# Editing a nanobody against a Synergistota protein

A tryptophan, the only one in the target sequence, sits in a helix at a site where helices, strands and loops meet. The target is a 4Fe-4S Mo/W bis-MGD-type domain-containing protein from Synergistota, possibly a single domain of it.

Target: MIEKEFTCVVCPNGCSIKVGYEEGTPPKLISAEGARCPRGKSWAKQEIENPMRTFSSSVIVSGGDFLEASVRLTKPIPLAKIFEVMAEIKKIRLAAPLAIGDVVLANPAGTETEVIVTRNVPVKRQAL

Starting nanobody: QVQLVESGGGLVQAGDSLRLSCAASGRTFSIIFMAWFRQAPGKEREFVAAIFWSGGKTYYADSVRGRFTISKDNAKNTVNLRMNSLKSEDTAIYYCAAFVAVERSGGGYPDSKIYWGQGTQVTVSS

Predicted structure:
């Protein structure tokens, strides 16, 4: 049994969670101590057995005030799928205007998430 | 902020070997995985190989499986790509990427982000 310590990220308390787990494919959680809420225990189990992640990135924009727009995933995806989704996002080219919330990619790598714009990009303005 | 610096690119002959390296640096961070991508002229950026920091599990694109080996050095926050039996179709700019937990006040891993290096050119002539 292997021991590891996390600082919980699901609430402001930042509980220190000590986990015991067995290596494997996937690893198996054996114990989790120190969580003060049910969400902390669930988070620790998922972190060991099937880690999920979200992230932000950017896409190239033509005809806008900015050359890029920030984007993010709407749902976490399996860690093992991240690099496939990164590659799909890097293929995207968009034209202004863009609005926050615009979906620019759906179901990348079969992950059932969406990639949405997180920055408004208006059509390019004349310089003052 | 995390910075990635690639090194090891160059001009080689078909059949030769090269080793690429990428070092991650910056304020407090923990690497979740690092990866190599490449982009040939006129083509889209494609996945090459990845290695997870915990457990060291590796993944390879079919086009490089058996020829390329990804490895890591935890102490130096460095990933390496050993490229053997290079072919002309391996000519590309090779980009390092890292998925990292970026520590913020309050403890734990409040953010995870992807960082890219600026790339290193590998040219394989026949």
């Amino acid at each position: 049994m292997i021991e590891k310590e996390f600082t919980c990220v699901v609430c402001p308390n930042g509980c220190s969670i000590k986990v015991g787990y067995e290596e494997g494919t996937p690893p198996k959680l054996i114990s989790a101590e120190g969580a003060r809420c049910p969400r902390g225990k669930s988070w620790a189990k998922q972190e060991i057995e099937n880690p999920m992640r979200t992230f932000s990135s950017s896409v190239i924009v033509s005809g806008g005030d900015f050359l890029e727009a920030s984007v993010r995933l709407t749902k976490p995806i399996p860690l093992a799928k991240i690099f496939e989704v990164m590659a799909e996002i890097k293929k995207i080219r968009l034209a202004a205007p863009l609005a926050i919330g615009d979906v620019v990619l759906a179901n990348p790598a079969g992950t059932e998430t969406e990639v949405i714009v997180t920055r408004n990009v208006p059509v390019k303005r004349q310089a003052l | 902020q995390v910075q990635l610096v690639e090194s090891g690119g160059g001009l080689v002959q078909a059949g030769d070997s090269l080793r690429l390296s990428c070092a991650a640096s910056g304020r407090t961070f923990s690497i979740i995985f690092m990866a190599w991508f490449r982009q040939a002229p006129g083509k889209e950026r494609e996945f090459v190989a990845a290695i997870f920091w915990s457990g060291g599990k590796t993944y390879y694109a079919d086009s490089v499986r058996g020829r390329f080996t990804i490895s890591k050095d935890n102490a130096k926050n460095t990933v390496n790509l050993r490229m053997n039996s290079l072919k002309s179709e391996d000519t590309a700019i090779y980009y390092c990427a890292a998925f990292v937990a970026v520590e913020r006040s309050g403890g734990g891993y409040p953010d995870s982000k992807i960082y890219w290096g600026q790339g290193t050119q590998v040219t394989v002539s026949s």

Every structure and outcome here is computed, and none is confirmed by experiment. Numbering runs sequentially along each chain, without an antibody scheme. Each variant is made from, and compared with, the best design so far. The starting nanobody has no reliable modelled placement on the target.

## Variant 1

Problem: Tighter or looser predicted binding after F52M, in CDR2?

Solution: Neither, really. With the aromatic ring or the flexible methionine, the nanobody finds no dependable position, and the edit is set aside.

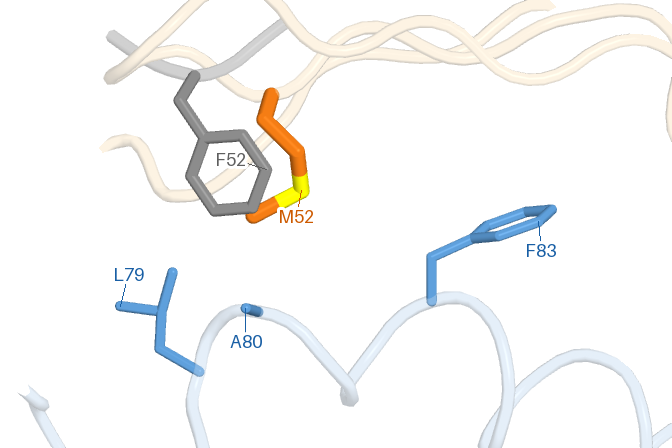
F52M near target L79, A80 and F83, with old side chains gray, new ones orange and target residues blue. Only one of the repeated predictions is pictured each time, with dashes for its possible hydrogen bonds; the text counts only contacts that most of the models share.

## Variant 2

Problem: Is I32M/G108H, in CDR1 and CDR3, a predicted upgrade?

Solution: No, a downgrade. Neither design docks convincingly, so contacts cannot explain the loss.

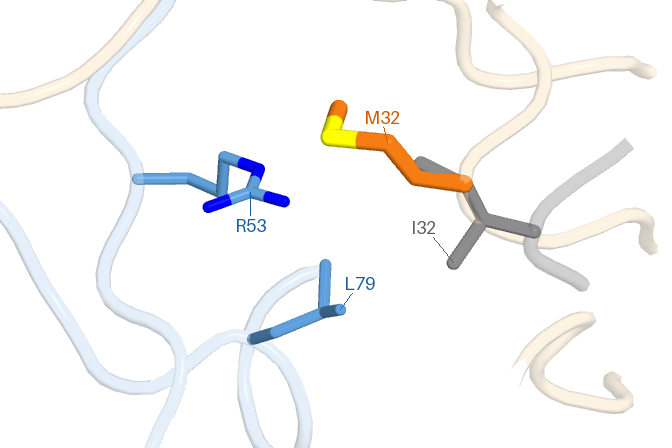
I32M with target R53 and L79.

## Variant 3

Problem: Evaluate K113R, in CDR3: is the predicted binder better, worse or equivalent?

Solution: Better, and the edit is kept. A credible complex emerges, with R113 grazing target S56. Arginine keeps the positive charge and offers more hydrogen-bond donors, though so faint a contact hardly explains the gain.

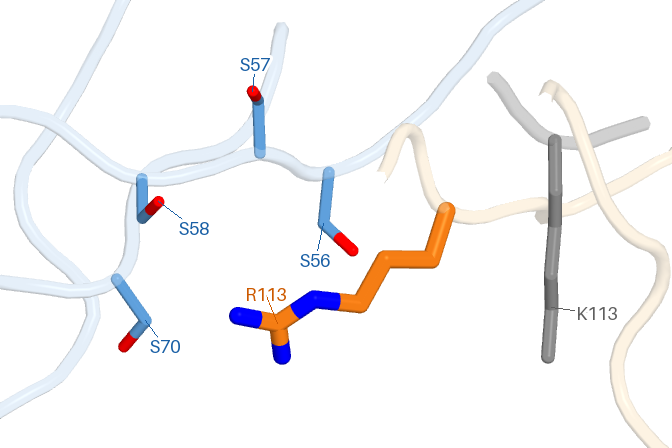
K113R with target S56, S57, S58 and S70.

## Variant 4

Problem: What's the likely effect of I114L, in CDR3?

Solution: Likely a large loss in binding. Binder I114 packs against target F55 and M86 and forms a backbone-to-backbone hydrogen bond with target S56. Leucine only moves the side-chain branch, yet the docking becomes uncertain, suggesting that this design is sensitive to shape here.

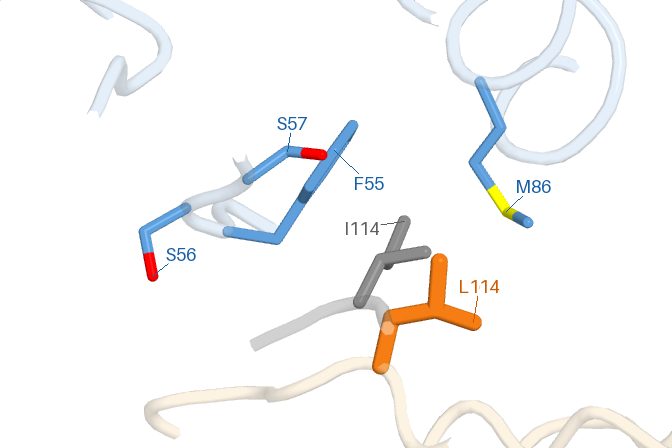
I114L with target F55, S56, S57 and M86.

## Variant 5

Problem: Does F99L/G107A, in CDR3, improve predicted binding, or is it a liability?

Solution: It improves predicted binding, and both edits stay. The smaller L99 keeps the contact with target F55 but gives up I82, while A107 loses glycine's brush with target V9. Binder S112 gains a hydrogen bond to the backbone of target T54. The loop may settle better, but neither edit can be credited alone.

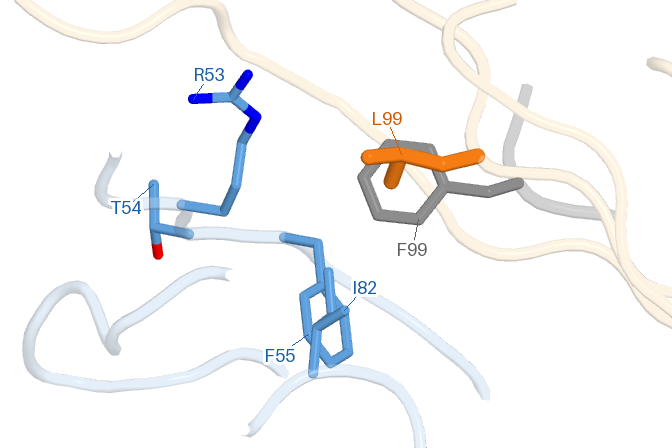
F99L with target R53, T54, F55 and I82.

## Variant 6

Problem: Is this binder improved by I114M?

Solution: It appears not; predicted binding worsens sharply. Isoleucine's contacts with target F55, S56 and M86 give way to an unsettled complex. Methionine is also hydrophobic, so that property alone seems insufficient.

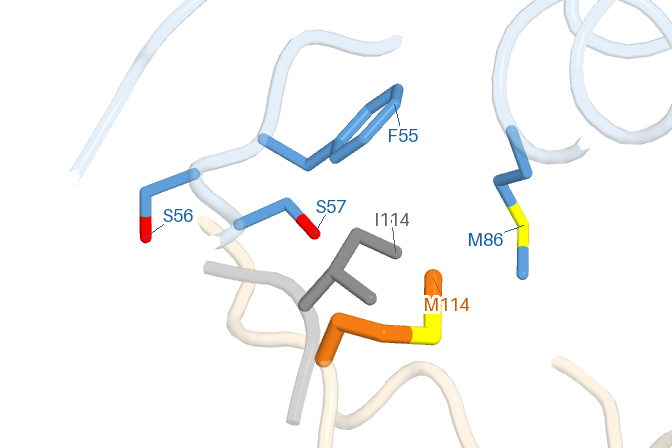
I114M with target F55, S56, S57 and M86.

## Variant 7

Problem: Tighter or looser predicted binding after R113Y/I114V?

Solution: Much looser, with no trustworthy placement. Tyrosine removes a charge lying lightly against target S56, S57 and S58, and valine shortens the side chain that meets F55 and M86. Either could be responsible.

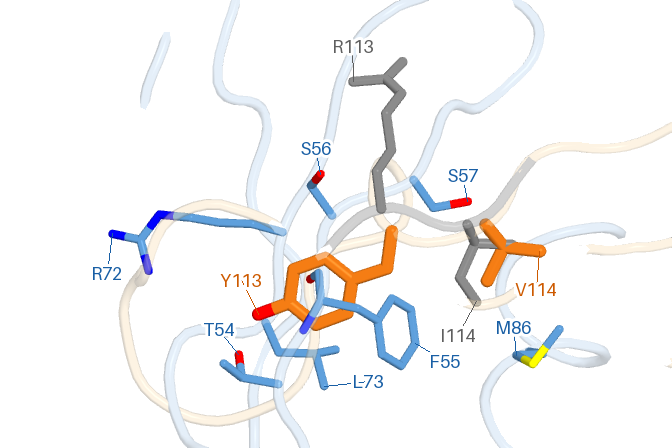
R113Y/I114V laid onto the earlier pose, with target T54 to S57, R72, L73 and M86.

## Variant 8

Problem: Is I114S a predicted upgrade?

Solution: No, a downgrade. Serine keeps the target F55 contact and S56 backbone pairing and adds hydrogen bonds to the S56 backbone and S57, but loses M86. Elsewhere, binder F52 gains target F83, and binder R45 leaves the like-charged target K90. The new polar bonds apparently cannot repay the lost packing.

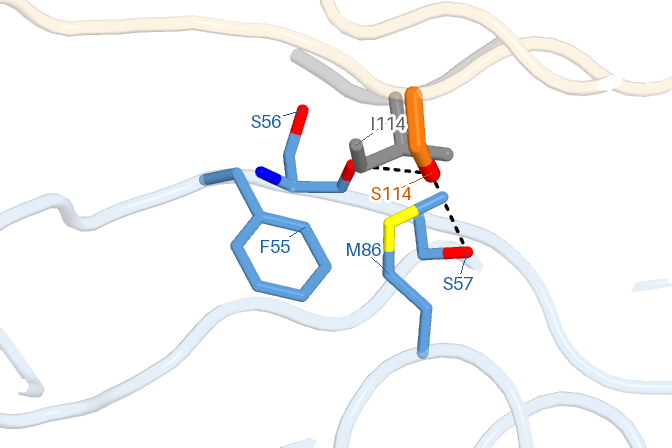
I114S with target F55, S56, S57 and M86.

## Variant 9

Problem: Evaluate A107V: is the predicted binder better, worse or equivalent?

Solution: Equivalent, so alanine stays. Neither side chain touches the target consistently, which probably leaves the extra bulk nothing to do.

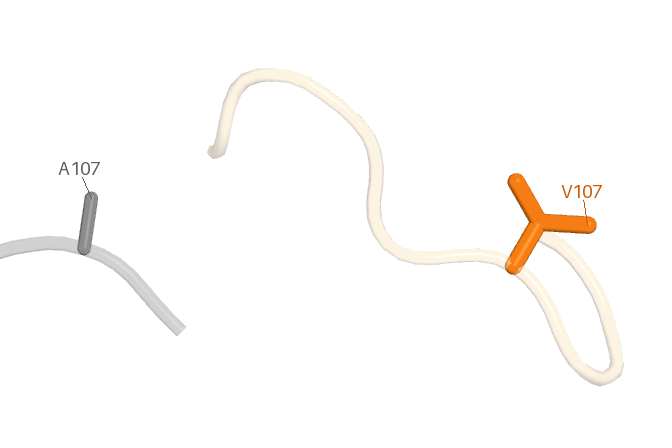
A107V, with the old binder laid onto the new pose and no target residue close enough to draw.

## Variant 10

Problem: What's the likely effect of S105G/R113Y, in CDR3?

Solution: Likely a large loss in binding, and the docking turns unreliable. Binder S105 has no lasting target contact, though glycine could loosen the loop. Tyrosine again displaces the arginine beside target S56 to S58, making it a suspect, but it is never tested alone.

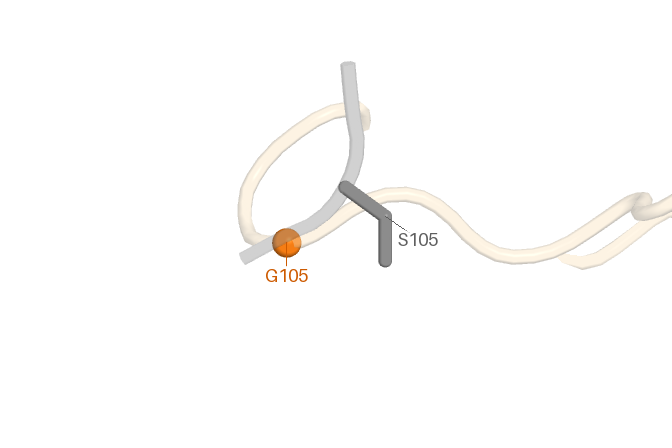
S105G laid onto the earlier pose, with no target residue close enough to draw.

## Variant 11

Problem: Does L99V/G108M improve predicted binding, or is it a liability?

Solution: It's a serious predicted liability, leaving no well-defined complex. Valine may be too short to reach target F55 as leucine does. Methionine may also crowd the spot where glycine skims target V9 and W43.

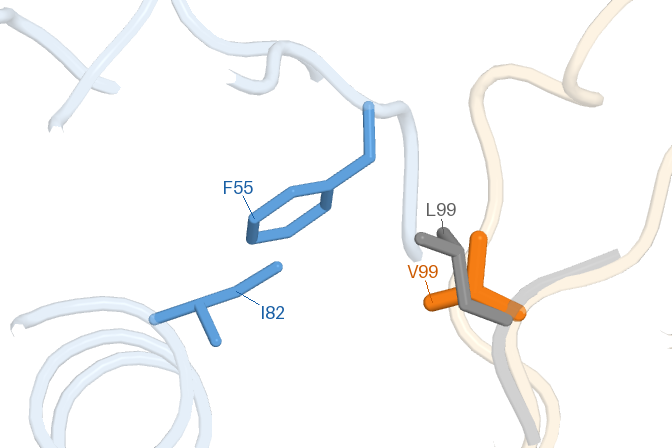
L99V laid onto the earlier pose, with target F55 and I82.

## Variant 12

Problem: Is this binder improved by F52M, now that CDR3 has changed?

Solution: It appears so in the model, and the edit is carried forward. Both side chains rest against target L79, so the contacts do not explain the gain. Flexible methionine may fit more comfortably, a benefit perhaps hidden in variant 1, where neither design docked reliably.

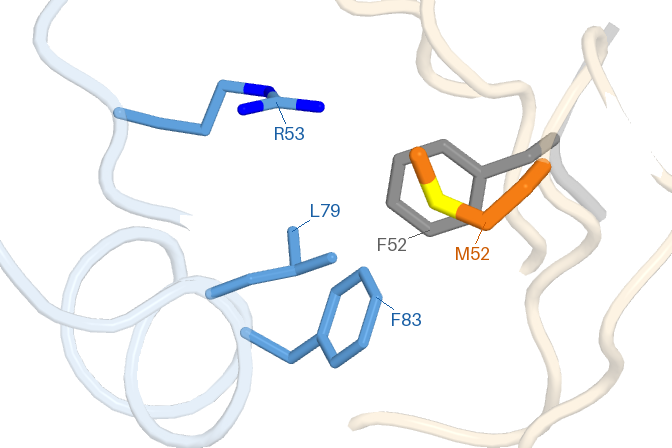
F52M with target R53, L79 and F83.

## Variant 13

Problem: Tighter or looser predicted binding after I32F/G108D?

Solution: Looser. The ring at binder position 32 only grazes target R53, as isoleucine does, and D108 loses glycine's slight contact with target V9. Every variant replacing G108 fares worse, perhaps because the loop needs its flexibility, but each carries a second edit.

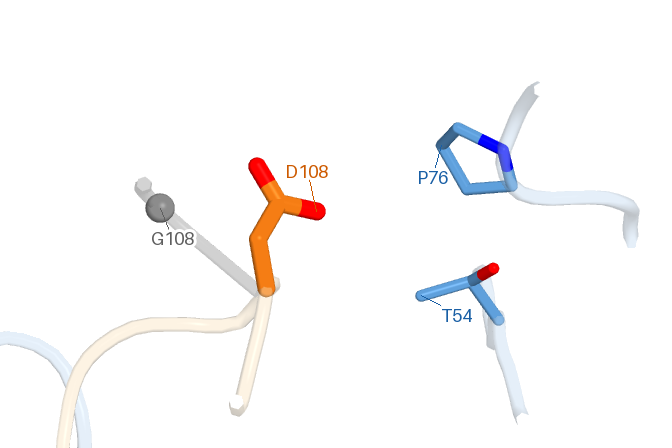
G108D with target T54 and P76, the old binder laid onto the new pose.

## Variant 14

Problem: Is I114L a predicted upgrade with M52 in place?

Solution: No, more of a sidegrade, so isoleucine stays. Leucine now preserves the contacts with target F55, M86 and the S56 backbone, and also meets S57. The contrast with variant 4 suggests that the intervening edits make the interface more forgiving.

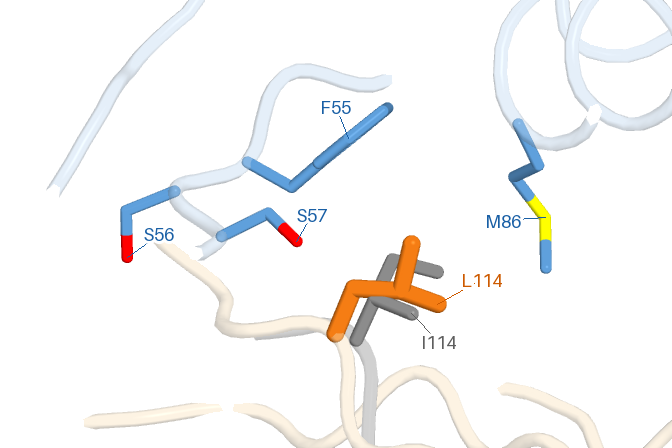
I114L with target F55, S56, S57 and M86.

## Variant 15

Problem: Evaluate S54N/K57R, in CDR2: is the predicted binder better, worse or equivalent?

Solution: Far better, and both edits are kept. Before, binder S54 only brushes target K4, and binder K57 has no stable partner. Now N54 lies against target F6 and T7 and hydrogen-bonds to the T7 backbone. R57 packs against target F6 and Y21, forms a salt bridge with E23 and hydrogen-bonds to the I48 backbone. Binder Y59 also gains target L79.

Asparagine's amide and arginine's flat, charged tip plausibly suit this mix of rings, backbone and acid, though their contributions cannot be separated.

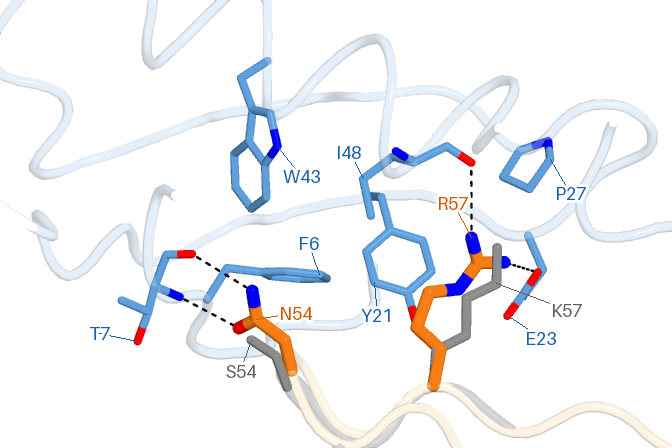
S54N/K57R with target F6, T7, Y21, E23 and I48, the old binder laid onto the new pose.

## What this target wants

The best design overall carries F52M/S54N/K57R/F99L/G107A/K113R. It has a confidently modelled interface and is predicted to bind far better than the start.

Final nanobody: QVQLVESGGGLVQAGDSLRLSCAASGRTFSIIFMAWFRQAPGKEREFVAAIMWNGGRTYYADSVRGRFTISKDNAKNTVNLRMNSLKSEDTAIYYCAALVAVERSGAGYPDSRIYWGQGTQVTVSS

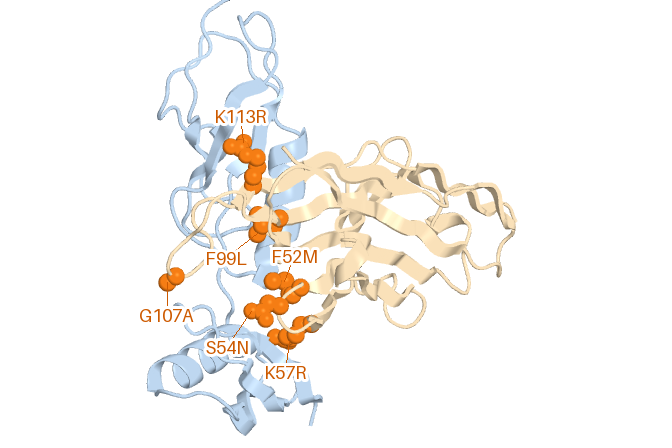
The final complex, with the target pale blue, the binder pale orange and side chains changed from the start as orange spheres.

The predictions favor hydrophobic cover for target L79, I82, F83 and M86, supplied by binder F33, F37, F47, A50, M52, Y59 and W116. At the edge, binder E44 forms a salt bridge with target K91.

In CDR3, they favor leucine at 99 and isoleucine at 114 against target F55, arginine at 113, and backbone pairing of S112 and I114 with target S56. In CDR2, they favor asparagine at 54 together with arginine at 57, engaging target F6, T7, Y21, E23 and I48.

They argue against methionine or serine at binder position 114, where leucine is tolerated only in a later design. On the weaker evidence of paired edits, they also discourage tyrosine at 113, valine at 99 or 114, and replacing I32 or G108.